The target is a VOC family protein from Euryarchaeota.

Target sequence: MSAIVHFEIFCEQEERASKFYAELFGWKIERIPGTKYWNINTQEGAAGGLTHRFNPIQKIINYFGVPSVSKACSRVEELGGRVLVPRMAVAGAGYYALCKDSEGNIFGLWEEDPEAWHQALL

Starting nanobody (VHH), numbered sequentially along the chain: QVQLQESGGGLVQAGGSLRLSCAASRSDLDIVVRNWYRQPPGMQRELVATIFINGDTYYADSVKGRFTISRDRARNTVYLQMNSLKPEDTGVYYCNADTGWALGGEGKSYWGQGTQVTVSS

This is the structural model for those sequences.
Amino acid sequence: MSAIVHFEIFCEQEERASKFYAELFGWKIERIPGTKYWNINTQEGAAGGLTHRFNPIQKIINYFGVPSVSKACSRVEELGGRVLVPRMAVAGAGYYALCKDSEGNIFGLWEEDPEAWHQALL
Amino acid sequence: QVQLQESGGGLVQAGGSLRLSCAASRSDLDIVVRNWYRQPPGMQRELVATIFINGDTYYADSVKGRFTISRDRARNTVYLQMNSLKPEDTGVYYCNADTGWALGGEGKSYWGQGTQVTVSS
């Protein structure tokens, strides 16, 4: 069963966007010290992140949990989508990929794996 | 550490063409997105084109059909072919490489020094 397990909000001004969502939804939004990434705690659903938009195609990206990012990426291609960023490790947490669906929307895939480590791309 | 070196800028008449090159100093397998940006005189830097590691591309509306981003993986180089140039294409062109749109802010972004493109009417 695949569900949204993470989301990312890209913004022009992190403090402004943080205030907007904190006031609108009551989210706890805290910057990770030493970085330009803010954690979003929604309390009842998927946790999220907030960070600066460097590319205009970075809007809001939903990440869907899957048992295997590799297998899901193959399936995305079979279904008329595209794998834009292949399987990447987040050390100690899991793997992700970024894809484009048949409609041109960008979404992410996420595989939990506490043993994940960085692996060179092809 | 990735260092990016642009080349190919210059003065060209409207309607002309230029090809920009961006060589990366290393074969860094963590780079997942290569971009070209430009900064027109008196304006903010804006995205021109993107190439993902899978080869898919994205173009700003103002350059679609005129500009083509491509890459030579063996030379660790990305190109921007600019055709049908207009005076509004004038600006400093920067190449950029991202190591990822990483969850938790782990991605890094690398920038070149820029190359001037001037399109005369």

All structures and outcomes here are computed, and none has been checked by experiment.

## Round 1: V32F and W101F

The binder's V32, in CDR1, rests against target V85 and M88. Its W101, in CDR3, lies among target N55, I57, Q58, I61 and L98. Both become phenylalanine.

Predicted affinity is far lower than for the starting design, which remains the current lead. The variant has no reliable docked position, so its contacts cannot be read. Added bulk at 32 could crowd the target, or the smaller ring at 101 could leave a gap, but the two effects cannot be separated.

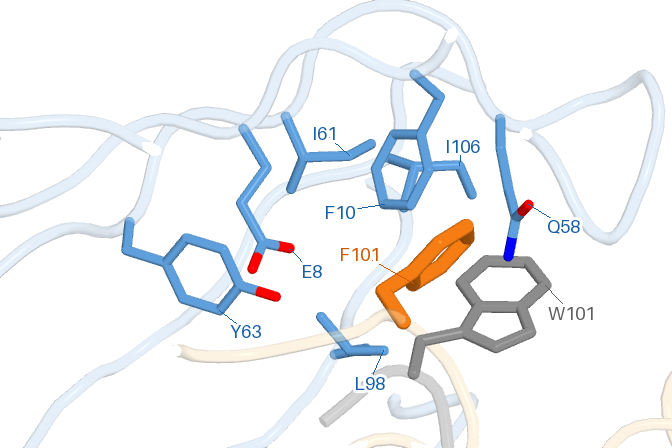
W101F near target Q58, I61 and L98, with the old side chain in gray, the new one in orange and target residues in blue. Each close-up shows one of several predicted models, with close polar atoms joined by dashes; the text goes by what most predictions agree on, which may be fewer bonds.

## Round 2: W101R and G105F

Arginine replaces the binder's W101 and its broad contact around target I57, I61 and L98. Phenylalanine replaces G105, a CDR3 residue that only grazes target Y37.

The variant ranks far worse, with no dependable model of the complex. A charge would plausibly be costly among those nonpolar side chains, and losing a glycine may also restrict the loop.

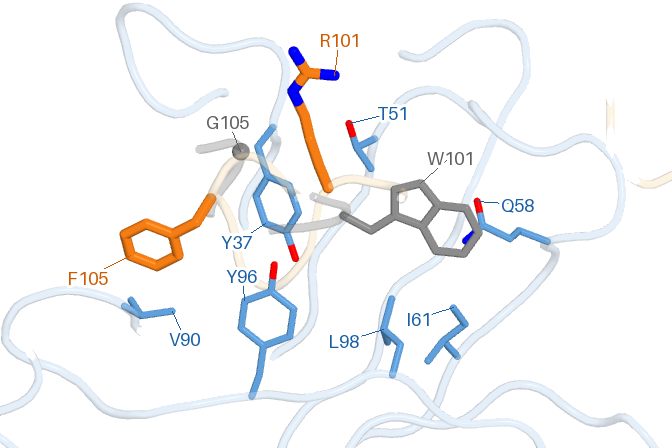
W101R and G105F, shown with target Y37, Q58, I61 and L98.

## Round 3: L29P, I53W and Y58N

In CDR1, the binder's L29 has no lasting contact with the target. In CDR2, I53 leans on target P86 and Y58 on target I57.

Computed binding goes down. P29 also stays clear of the target, while W53 keeps the P86 contact and adds a backbone-to-backbone hydrogen bond with target L84. N58 hardly reaches I57. The binder also loses the salt bridge from D56 to target K100 and the contact from W101 to target I61. These losses may outweigh the new bond, though no single substitution can be blamed.

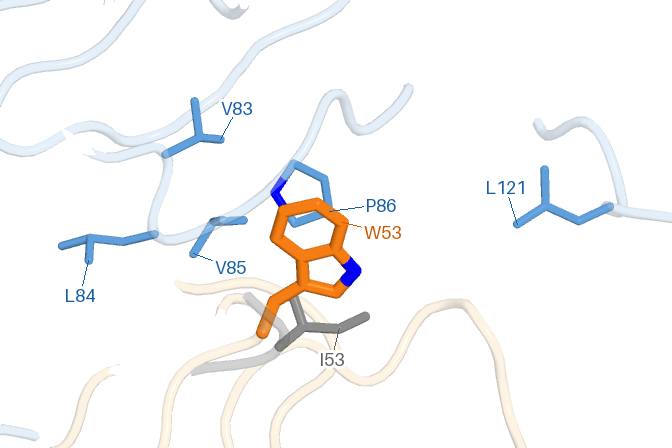
I53W beside target L84, V85 and P86.

## Round 4: N54P and G104V

The binder's N54, in CDR2, hydrogen-bonds to the backbone of target V83 and sits against V83 and L84. G104, in CDR3, brushes target E8, I32 and Y37.

This pair ranks far below the current lead, and its placement on the target is uncertain. Proline cannot donate a hydrogen bond, and both proline and valine limit backbone shape, so either loop may be distorted.

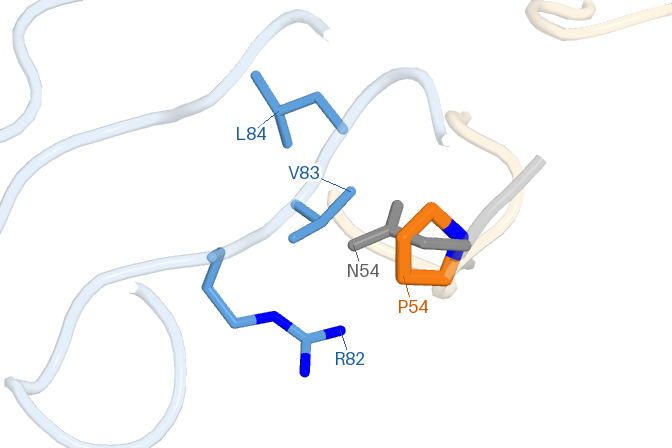
N54P next to target R82, V83 and L84.

## Round 5: A102I and G104N

Both substitutions enlarge small CDR3 residues. The binder's A102 lightly touches target E8, Y37 and Y96, and G104 is just within reach of target E8, I32 and Y37.

Predicted affinity is much lower, and no convincing binding mode emerges. The loop may not accommodate these particular side chains, but there are no contacts to confirm that.

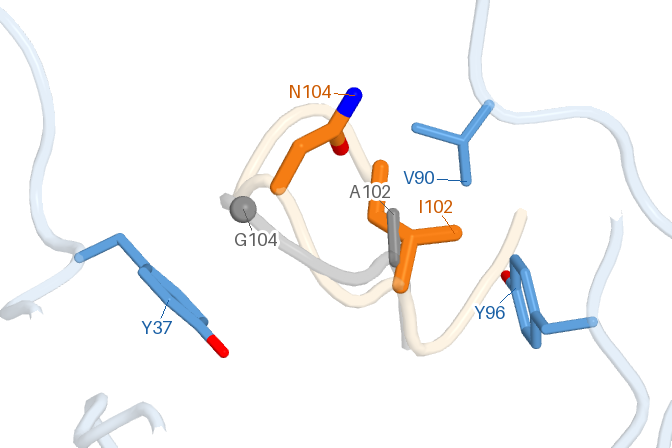
A102I and G104N with target Y37, V90 and Y96.

## Round 6: F52S and L103I

The binder's F52, in CDR2, spans target I57 and L84. L103, in CDR3, nestles against target H6, E8, Y63 and W110.

Computed binding drops sharply, leaving no trustworthy pose. Serine gives up the ring that covers those aliphatic side chains, a likely cost. Isoleucine branches closer to the backbone than leucine and may also fit its site less well.

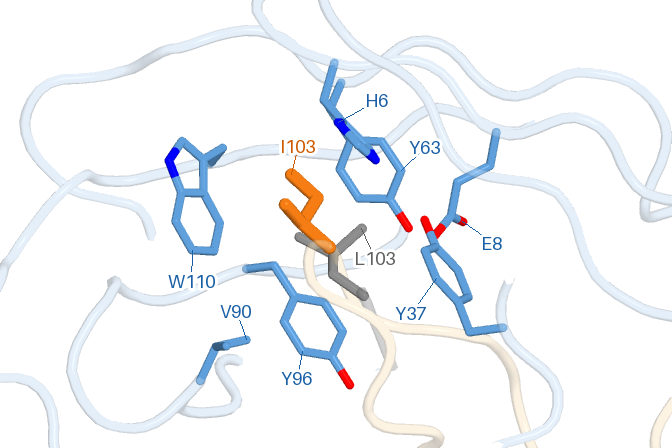
L103I among target H6, E8, Y63 and W110.

## Round 7: F52L, D56F and G105W

Leucine replaces the binder's F52, which meets target I57 and L84. Phenylalanine replaces D56, a CDR2 residue that forms salt bridges with target R82 and K100 and touches L84. Tryptophan replaces G105, at the edge of target Y37.

The design ranks much worse and cannot be docked with confidence. Losing the acid that pairs with R82 and K100 is a plausible cause, although the other substitutions may contribute.

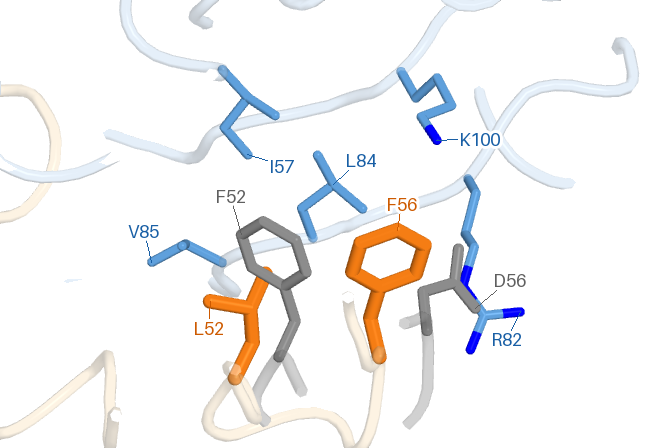
F52L and D56F with target I57, R82, L84 and K100.

## Round 8: W101F, A102P and L103F

This round rewrites a stretch of the binder's CDR3. W101 contacts the patch around target I57, I61 and L98, A102 skims target E8, Y37 and Y96, and L103 meets target H6, E8, Y63 and W110.

Predicted affinity is far lower, and the modelled complex is too uncertain to interpret. Proline could alter how the loop presents the rings on either side of it, but that is only an inference. The starting design is still the current lead.

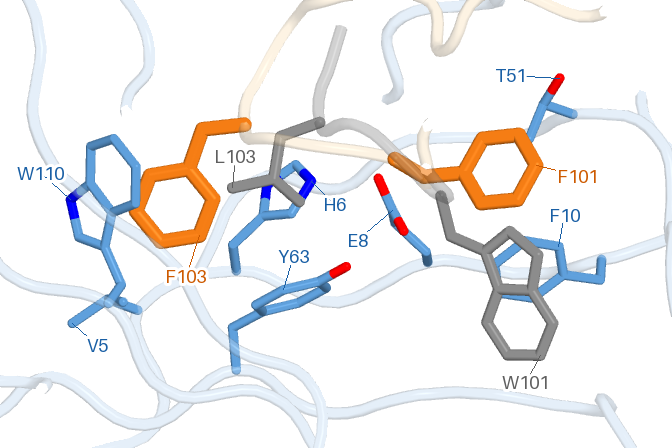
W101F and L103F near target H6, E8, F10, Y63 and W110.

## Round 9: L29V, L103F and E106T

The binder's L29 makes no stable target contact, and L103 lies against target H6, E8, Y63 and W110. E106, also in CDR3, only just reaches target V90.

Computed binding goes up, and all three substitutions pass into the current lead. F103 keeps H6, Y63 and W110 and trades E8 for target Y96, while the binder's W101 gains target I106. V29 and T106 engage the target no more than their predecessors. A ring settling among aromatic neighbours is the most visible explanation, though it is not isolated. Evidently F103, also present in round 8, is tolerated in this setting.

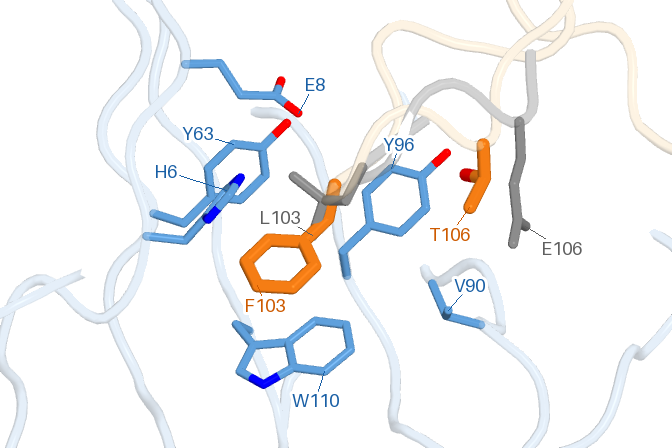
L103F and E106T with target H6, Y63, V90, Y96 and W110.

## Round 10: N54W and G104A

The binder's N54 touches target V83 and L84 and hydrogen-bonds to the V83 backbone. In the current lead, G104 makes a backbone hydrogen bond to target E8.

The variant ranks far worse. W54 forms a backbone hydrogen bond to target R82 and lies on L84 and V85, while A104 loses the E8 bond and merely skims target I32, Y37 and V90. Binder Y58 gains target N55 and P56, and W101 gains target F10. However, binder V32 leaves target V85 and M88, and the binder's framework Y37 loses its bond to the backbone of target F54. The new packing apparently does not repay these scattered losses.

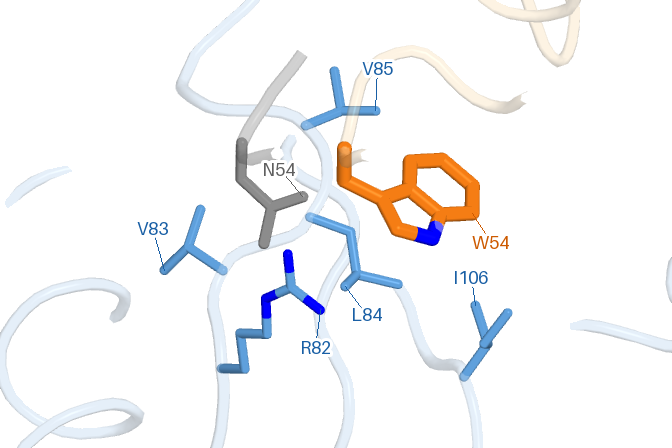
N54W beside target R82, V83, L84 and V85.

## Round 11: V29S, I31V and Y58L

Neither V29 nor I31 of the binder's CDR1 holds a consistent contact with the target. Y58, in CDR2, rests on target I57.

Computed binding falls a long way. S29 now touches target A120, V31 stays unengaged, and L58 still meets I57. Elsewhere, binder V32 loses target M88, D56 loses its salt bridge to target K100, and W101 loses target I106. That salt bridge also disappears in round 3, so the tyrosine at 58 may help position CDR2, although both rounds change CDR1 as well.

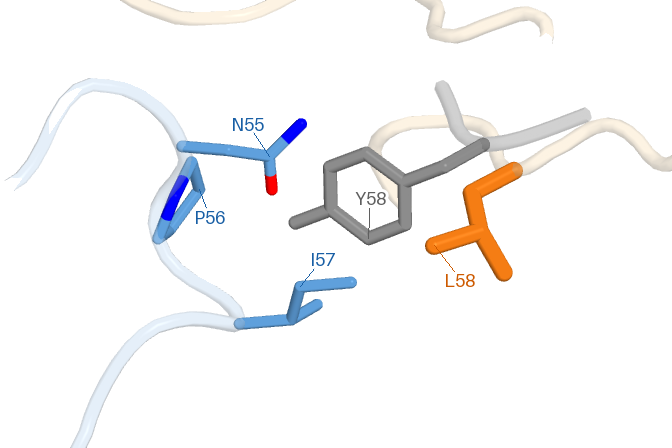
Y58L with target N55, P56 and I57.

## Round 12: D30M and W101H

The binder's D30, in CDR1, has glancing contact with target M88, H118 and L121. W101 sits among target N55, I57, Q58, L98 and I106.

Predicted affinity is much lower, with no credible docking arrangement. Histidine is smaller and more polar than tryptophan and may suit this largely nonpolar site poorly. The share due to M30 is unknown.

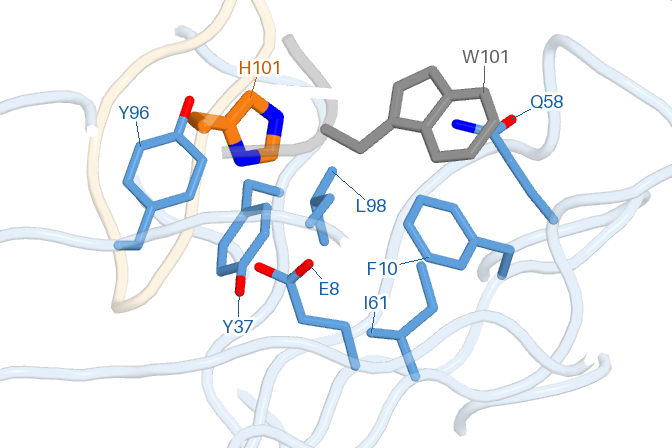
W101H, with the variant laid onto the earlier design's pose, near target Q58, I61 and L98.

## Round 13: G104R and T106R

Two arginines enter the binder's CDR3. G104 hydrogen-bonds through its backbone to target E8, and T106 sits at the fringe of target V90.

This design ranks better and becomes the current lead, carrying both substitutions. R104 keeps the backbone bond to E8 and adds packing against target H6, while R106 lies against V90. Binder F103 gives up H6, and W101 gives up target I106. Neither arginine shows a salt bridge to the target, so the benefit may come from long side chains reaching more surface. Position 104 thus need not be glycine, although the variants containing valine, asparagine or alanine there all rank far worse.

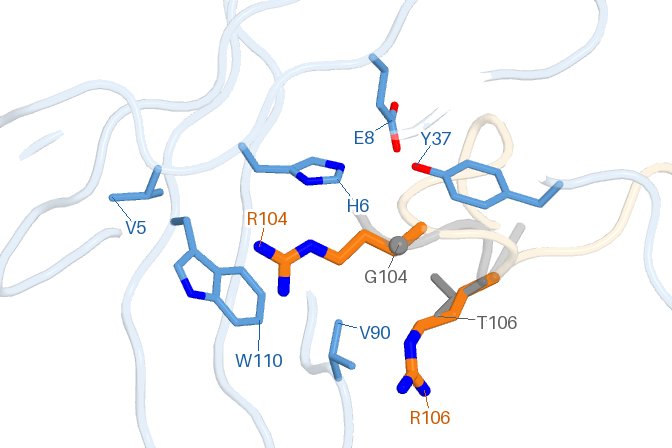
G104R and T106R with target H6, E8 and V90.

## Round 14: I31R and I53Y

The binder's I31 has no persistent contact with the target, while I53 lies against target P86.

Predicted affinity is higher, and both substitutions join the current lead. R31 stretches over target P86 and M88 and hydrogen-bonds to the backbone of R87. Y53 keeps P86 and forms a backbone-to-backbone bond with target L84. The pose shifts, so that binder W101 regains target I106 and F103 regains target H6. Binder D30 loses the contacts it has by now acquired with target A120 and L121, including a bond to the L121 backbone.

A closer grip on the target's 84–88 stretch probably explains the gain. W53 makes the same L84 bond in the lower-ranked design of round 3, so that bond alone guarantees nothing.

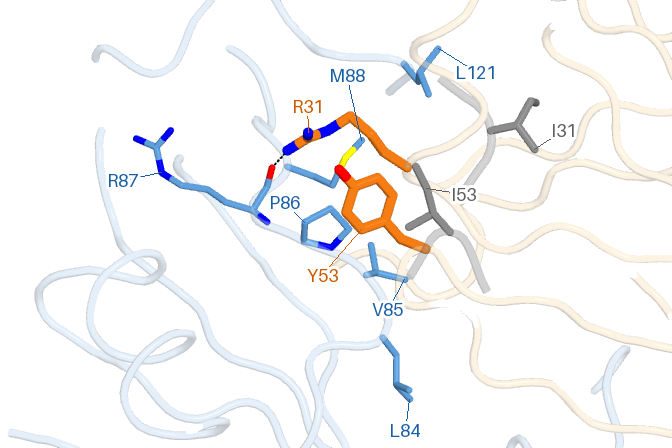
I31R and I53Y along target L84, P86, R87 and M88.

## Round 15: W101F and F103Y

The binder's W101 contacts target N55, I57, Q58, I61, L98 and I106. F103 lies against target H6, Y63 and W110.

Computed binding is essentially unchanged, and the current lead is kept. CDR3 nevertheless rearranges. F101 moves to target Y63, V90, Y96 and W110, largely the former site of F103. Y103 touches H6 and takes over the backbone bond to E8, while R104 loses both. Binder T99 and R104 gain backbone hydrogen bonds to target Y96 and Y37 respectively, and A102 packs against target Y37. The loop seems to have a second, comparable arrangement, so tryptophan at 101 is not indispensable.

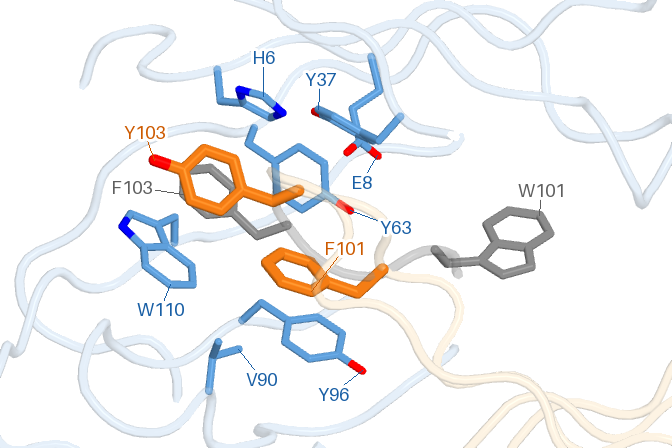
W101F and F103Y with target H6, E8, Y63, Y96 and W110.

## What the predictions favor

The best design overall comes from round 14. It carries L29V, I31R, I53Y, L103F, G104R and E106R, ranks far better than the start, and has a confidently modelled interface.

Final sequence: QVQLQESGGGLVQAGGSLRLSCAASRSDVDRVVRNWYRQPPGMQRELVATIFYNGDTYYADSVKGRFTISRDRARNTVYLQMNSLKPEDTGVYYCNADTGWAFRGRGKSYWGQGTQVTVSS

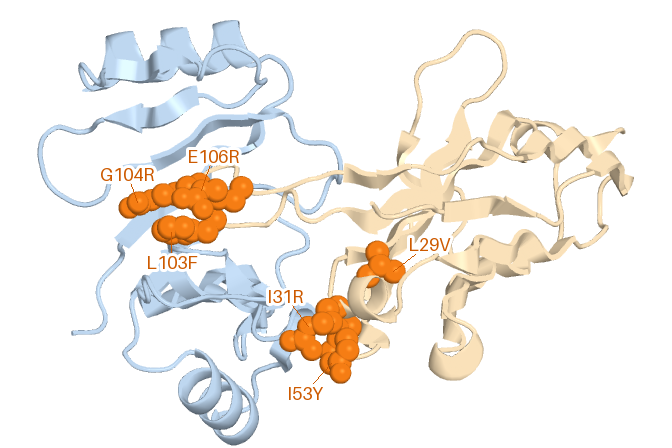
The whole final complex, with the target in pale blue, the binder in pale orange and side chains that differ from the start as orange spheres.

The predictions favor large rings in CDR3: binder W101 in the nonpolar site around target I57, I61, L98 and I106, and F103 against target H6, Y63 and W110. Long side chains suit 104 and 106, where arginines reach target H6 and V90, with the backbone at 104 bonded to target E8.

Along the target's 82–88 stretch, the favored binder residues are arginine at 31, tyrosine at 53, asparagine at 54 and an acid at 56 to pair with target R82 and K100. Aromatic binder residues at 52 and 58 cover target I57. Binder Y37, L47 and T50 remain untested and hold target F54, N55 and P56.

The predictions argue against charged or polar replacements at binder position 101, smaller side chains at 52 or 58, and loss of the acid at 56. Variants with new prolines in the CDRs, enlarged residues at 102 or bulky rings at 32, 54 or 105 also fare poorly. Every round combines substitutions, so these preferences are inferences from combinations and remain to be tested singly.